A helical minibinder against a cyanobacterial HicB-like antitoxin

The surface covered by the binder ran from a group of β-strands, across a loop, to one face of an adjoining helix, and mixed exposed hydrophobic side chains with acidic ones. It belonged to a protein from Cyanobacteriota containing a HicB-like antitoxin domain, and the sequence used may represent only that domain. Every structure was computed, and every statement about binding was inferred from those models without any measurement.

Target sequence: MQNIKTKRESLDYYLNLPYPITLYPEPEGGYVAEIKDLSGCLTQGETIEEIMENIADAKRLWIETAYELGDEIPLPSTVSK

Starting binder, 68 residues: QKNKKSAREIVAEYQEYIQSIKDALIEKILEESDLSDEEIEEKLLLAKRFVLRQQIKRAEEIREILEQ

Co-folded model of the target and the binder:
């Protein structure tokens, strides 16, 4: 039974992976943040507290959506080969 | 200089664009009052897929802009 299904991890598995977050301080204040391994996972915010909350929300939404669709979820560059 | 969009403004416009697409799709689904719960769930999944694909496409365009 080779191909009943490619083994799929749980949603919580992906939500707990160490996706690197890239922060871009802006000259006039605030930040942009992205998770480069999850294309389209971008946000902005005024303070460090706000941007970390916003990127966590964007990450969760991105991963949950891909998971619900059955799409492949890229592994973080920190753990991918 | 003052008229150049900042990276934050570009990302905020991206988020508004994506949200406007999501809102429009959800509103259209909810206006169809005769759908079963299963039909609503299926349409919401299709809308989520469309939105995710738009996010990926738009983010690539934004990256090109930000690299300039």
């Amino acid at each position: 039974m080779q191909n009943i299904k490619t083994k799929r991890e749980s949603l919580d598995y992906y939500l707990n992976l160490p996706y690197p977050i890239t922060l871009y301080p802006e000259p006039e204040g605030g930040y942009v943040a992205e998770i480069k391994d999850l294309s389209g996972c971008l946000t902005q915010g005024e303070t460090i507290e706000e941007i970390m909350e916003n990127i966590a929300d964007a990450k969760r939404l991105w991963i949950e959506t891909a998971y619900e669709l059955g799409d492949e979820i890229p592994l973080p560059s920190t753990v991918s080969k | 200089q003052k008229n150049k969009k900042s990276a934050r403004e570009i990302v905020a416009e991206y988020q508004e664009y994506i949200q406007s697409i999501k809102d429009a799709l959800i509103e259209k689904i909810l206006e169809e009052s005769d759908l079963s719960d299963e039909e609503i769930e299926e349409k919401l999944l299709l809308a989520k897929r469309f939105v995710l694909r738009q996010q990926i496409k738009r983010a690539e365009e934004i990256r090109e802009i930000l690299e300039q």

The binder's first helix laid R8, V11, Y14 and Q15 along the target's strands, while its second brought L45, K48, R49 and L52 against the target's helix before crossing the loop. Each mutant was compared with the reference, the best design up to that point, and its replacements were carried forward only if it improved on that design.

The first mutant combined K22R with R49N and gave a predicted gain, becoming the reference. K22 had only grazed target L61, and R22 found no stable partner. N49 rested on target L69 as the arginine had, while binder R53 acquired a salt bridge to target D71. The shorter residue may have left room for that pairing, although neither replacement was tested alone.

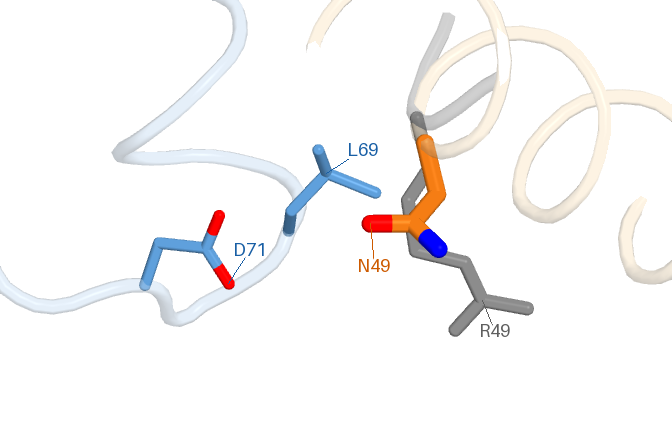
R49N beside target L69 and D71, with the old side chain in gray, the new one in orange and target residues in blue. Only one of the repeated predictions is pictured each time, with dashes for its possible hydrogen bonds; the description keeps to bonds found in a majority of the models.

Q15E with L52I produced a predicted loss. E15 preserved the packing and hydrogen bond with target T43 but gave up the bond to the backbone of target L42. Whereas L52 had lain against target W62 and A66, the β-branched isoleucine scarcely reached that helix, and binder L45 lost its contact with target E68. Either the added charge or the looser packing could have been responsible.

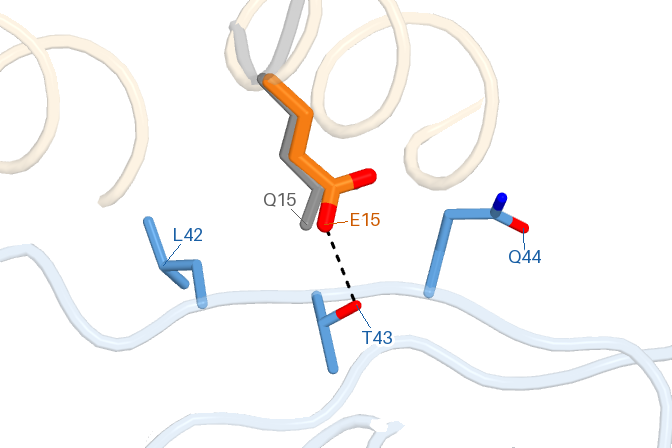
Q15E with target L42, T43 and Q44.

A large predicted loss followed from R8N and Q55R. R8 had been extensively engaged, forming a salt bridge with target E46 and hydrogen bonds to target Q44 and the backbone of G29 and G45, whereas Q55 had merely brushed target G40. The mutant could not be placed reliably on the target, so its contacts were unknown. Removal of the arginine's network seemed the likelier cause.

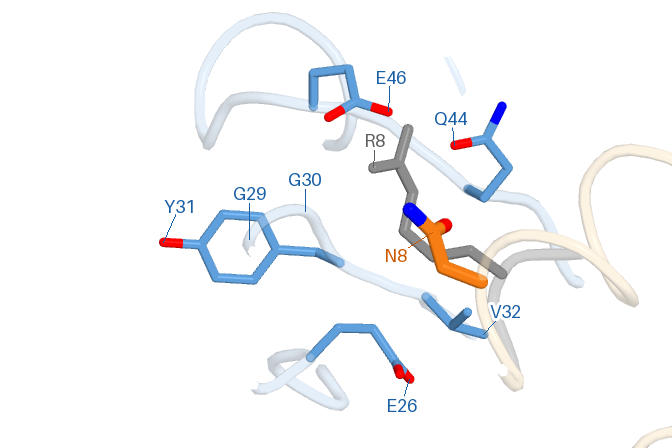
R8N among target residues including E26, G29, Q44 and E46.

Q15D, made alone, led to a predicted loss. Glutamine had hydrogen-bonded to target T43 and the backbone of target L42, but the shorter aspartate hardly reached either. A carboxylate is costly to shield from water, and here it probably paid that cost without finding a partner.

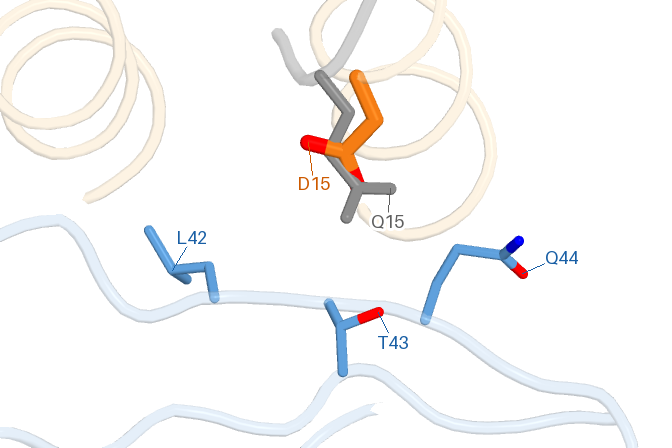
Q15D alongside target L42, T43 and Q44.

Q15V, at the same position, brought a predicted gain and was carried forward. Valine sat against target T43 and made neither of the glutamine's hydrogen bonds. Those bonds were therefore dispensable, which suggested that this stretch of strand suited a compact nonpolar side chain, and that aspartate had suffered from its charge or poor packing.

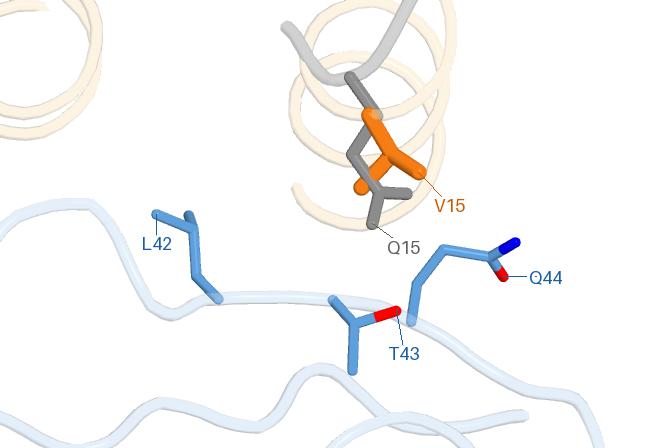
Q15V alongside target L42, T43 and Q44.

Pairing R8A with A12N resulted in a predicted loss. A8 touched only target E26, forfeiting the arginine's salt bridge, hydrogen bonds and remaining packing, and binder I62 parted from target L42. N12 added a hydrogen bond to the existing contact with target Q44, but this apparently did not make up for what had been removed.

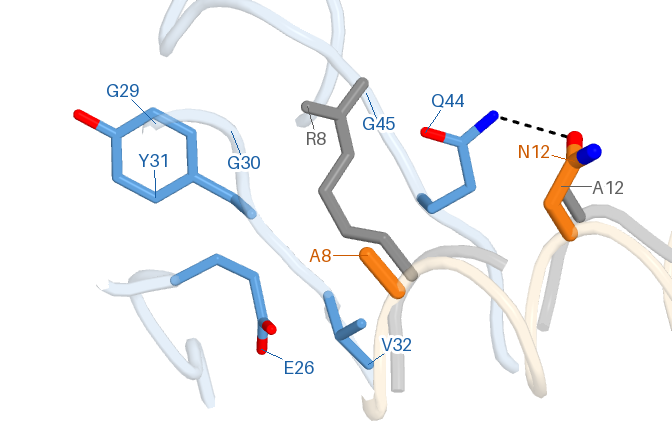
R8A and A12N with target residues including E26, G29 and Q44.

The mutant carrying N49I and L52M showed a large predicted loss. I49 still met target L69, and M52 retained target W62 and T65 but not A66. Binder L45 left target E68 and the bridge from binder R53 to target D71 broke, while binder L66 gained contact with target Y24 and V32. This pattern suggested a shift of the second helix, which could not be assigned to one replacement.

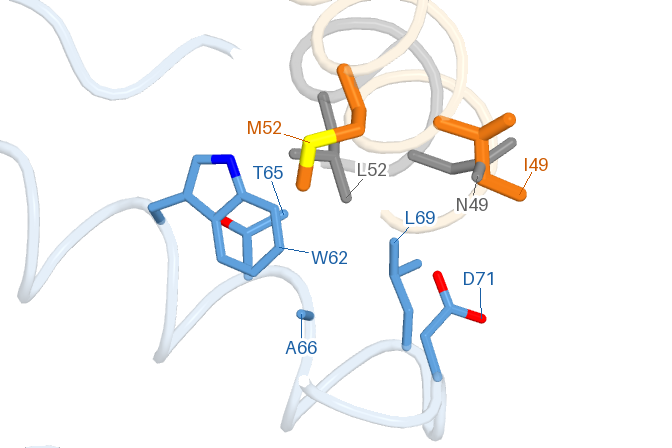
L52M and N49I facing target W62, T65, A66, L69 and D71.

For S6N with A7E, the outcome was a predicted loss. Position 6, in the loop before the binder's first helix, remained at the margin of the interface. A7 had lightly touched target E26 and V32, and its replacement put a carboxylate near that of E26, making repulsion a plausible explanation.

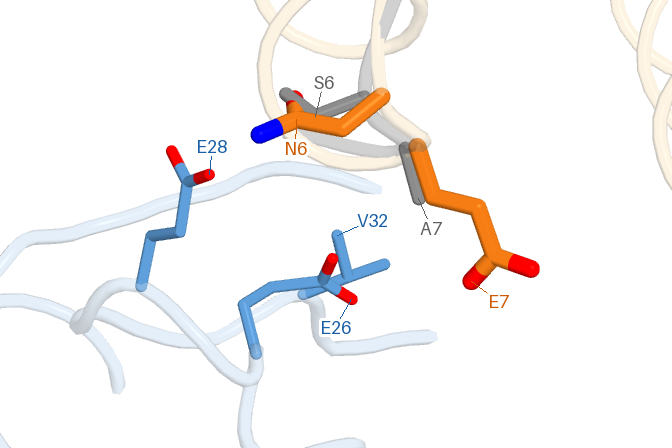
A7E and S6N near target E26, E28 and V32.

L45F and A59F together incurred a predicted loss. F45 kept target L69 but lost E68. F59 pressed on target S39, G40 and L42, which alanine had only skimmed, yet binder L52 lost target W62 and binder I62 lost target L42. The added bulk may have propped the helix away from its other contacts.

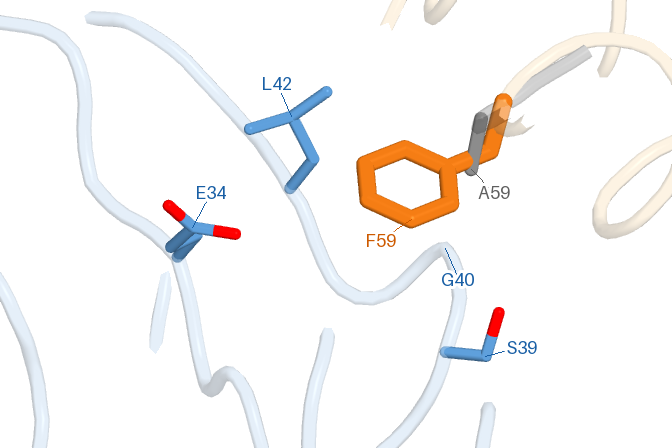
A59F with target E34, S39, G40 and L42.

A7H and A59G together yielded a predicted gain, and both entered the reference. Histidine lay against target E26, where alanine had made only a glancing contact. G59 remained in marginal contact with the target, but binder I56 gained a backbone hydrogen bond to target S39 and packing against W62, and binder L66 reached target Y24. Glycine possibly let the helix settle closer, though its share could not be separated from that of histidine.

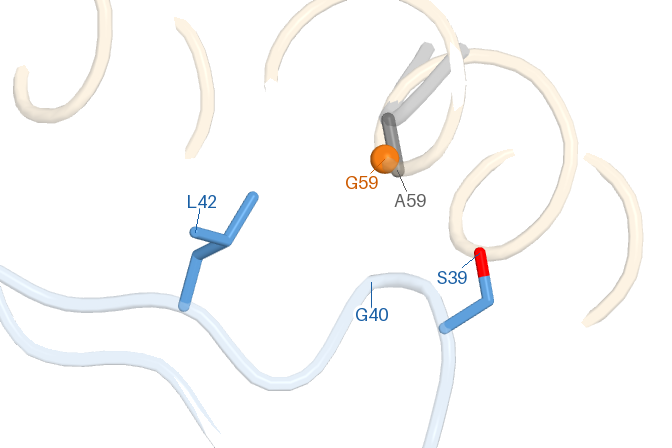
A59G with target S39, G40 and L42.

Combining N49V with E67W caused a large predicted loss. V49 stayed on target L69. E67 had formed a salt bridge with target K36 while lying near the like charge of E34, and tryptophan exchanged this for packing on target Y24, V32 and E34. Binder L66 lost target Y24, perhaps displaced by the ring, and binder L52 lost target L69. Valine was also suspect, since isoleucine, likewise β-branched, had accompanied a large loss at position 49.

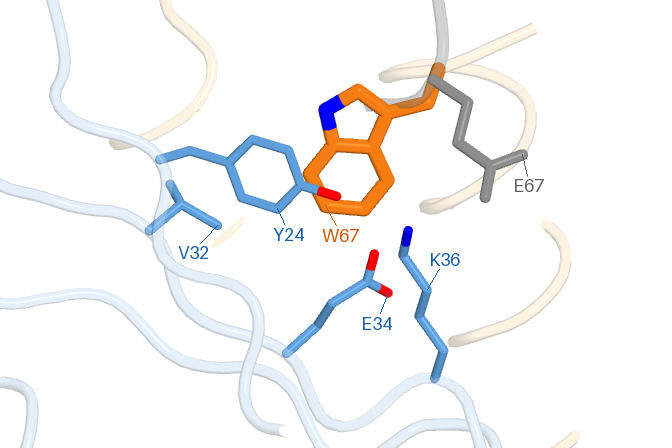
E67W beside target Y24, V32, E34 and K36.

Y14F left predicted binding essentially unchanged, and tyrosine was retained. The ring still covered target G40 and L42, but without the hydroxyl it made no hydrogen bond to the G40 backbone. Binder Q55 bonded to that backbone instead, and binder I56 lost its bond to target S39. The hydroxyl thus appeared replaceable while the ring's packing survived.

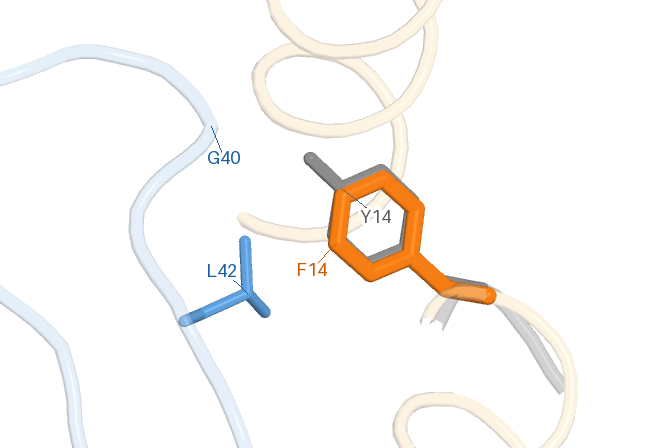
Y14F over target G40 and L42.

Neither a gain nor a loss was predicted for R8K with L66I, so the reference stood. Lysine lacked the arginine's hydrogen bond to target Q44 but preserved the salt bridge to target E46 and the bond to the G29 backbone. I66 held target Y24 and released V32. Another long, positively charged side chain could apparently do much of the work of R8.

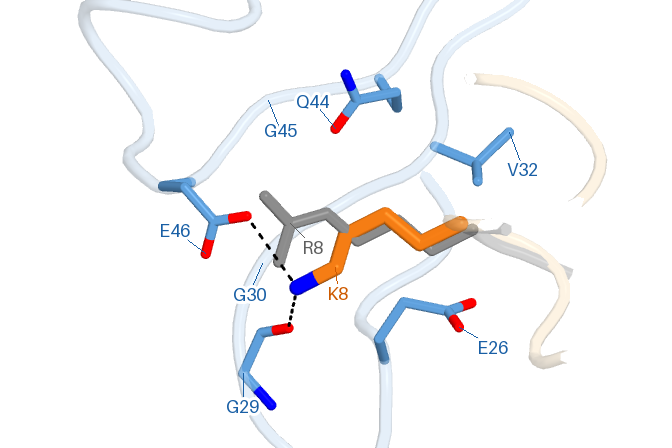
R8K among target residues including E26, G29, Q44 and E46.

R63Y with E67D registered a predicted loss. Tyrosine leaned on target E34 and K36 but lacked the hydrogen bond that R63 had made to the K36 backbone. D67 maintained the salt bridge to target K36 and no longer crowded the charge of E34. Any relief may have been outweighed by removing a positive residue from this acidic neighbourhood.

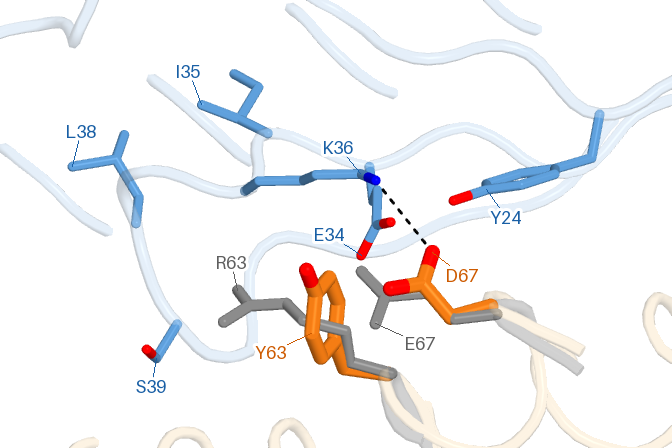
R63Y and E67D with target residues including Y24, E34 and K36.

With R8T and K48N, the predicted loss was large. Threonine nestled against target E26, G30, Y31 and V32 but made none of the arginine's polar bonds. N48 offered target E68 a hydrogen bond where lysine had supplied packing and a salt bridge. Each binder helix thereby lost a charge pair, which probably mattered more than the new packing.

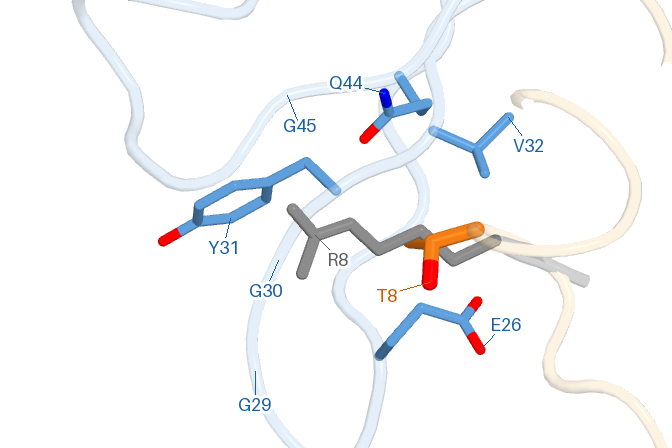
R8T with target residues including E26, G30, Y31 and V32.

Y14H and I56L gave a large predicted loss. H14 kept the hydrogen bond to the backbone of target G40 and the contact with L42, but no longer packed against G40. L56 reproduced the isoleucine's contacts with target S39 and W62. These modest differences did not explain the size of the effect.

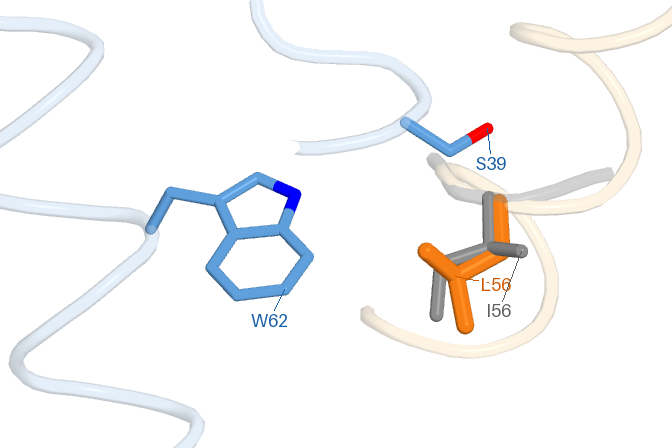
I56L next to target S39 and W62.

Introducing R8H and K48M led to a large predicted loss. Histidine still hydrogen-bonded to target Q44 but lost the links to target G29 and E46. Methionine lay along target T65 and E68 with no charge to pair with the glutamate. As with R8T and K48N, continued contact seemed a poor substitute for the salt bridges.

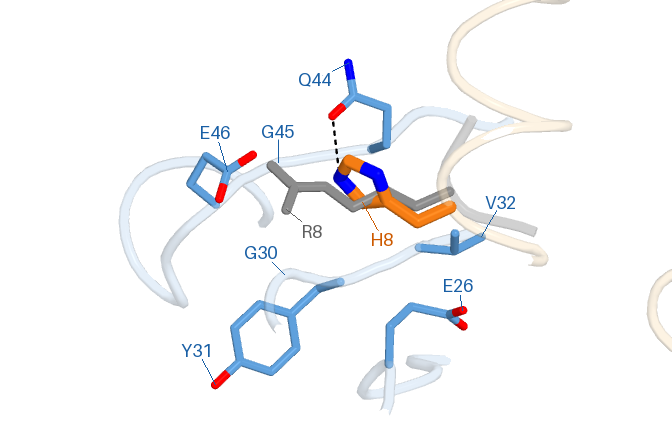
R8H among target residues including E26, G30, Q44 and E46.

Y14R with G59S came out as a large predicted loss. R14 retained the hydrogen bond to target G40 and the contact with L42, but not the ring's packing on G40. Serine added hydrogen bonds to target S39 and G40, yet binder K48 and L52 lost packing on target E68 and L69 respectively. The missing ring, the added side chain at position 59, or both may have disturbed the seating of the helices.

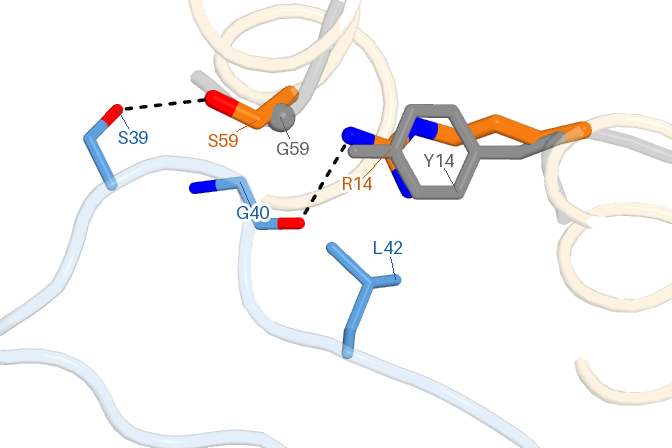
Y14R and G59S with target S39, G40 and L42.

The best design overall carried A7H, Q15V, K22R, R49N and A59G. It represented a large predicted gain over the starting binder, and its interface was modelled with confidence.

Final binder: QKNKKSHREIVAEYVEYIQSIRDALIEKILEESDLSDEEIEEKLLLAKNFVLRQQIKRGEEIREILEQ

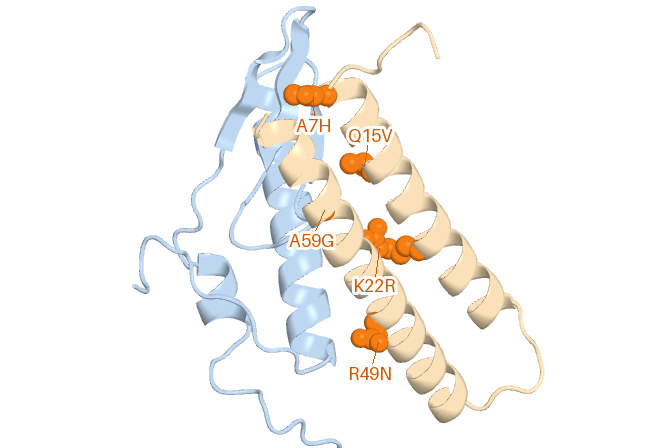
The whole final complex, with the target in pale blue, the binder in pale orange and side chains that differ from the start as orange spheres.

Taken together, the predictions favored a hydrophobic centre flanked by positive charges. Binder V11, Y14, I62 and L66 covered the target's strands around Y24, V32 and L42, while binder L45, L52 and I56 covered its helix around W62 and L69. Binder positions 8, 48 and 53 paired with target E46, E68 and D71, and binder R63 and E67 engaged target K36. On the binder, the models preferred arginine or lysine at 8, tyrosine or phenylalanine at 14 and a small nonpolar residue at 15. Less certainly, because the replacements came in pairs, they preferred histidine at 7, lysine at 48, asparagine at 49, leucine at 52 and glycine at 59. They disfavored acidic residues at 7 and 15, β-branched residues at 49, added bulk at 59, and removal of the positive charges facing the target's glutamates, even when new contacts formed in their place.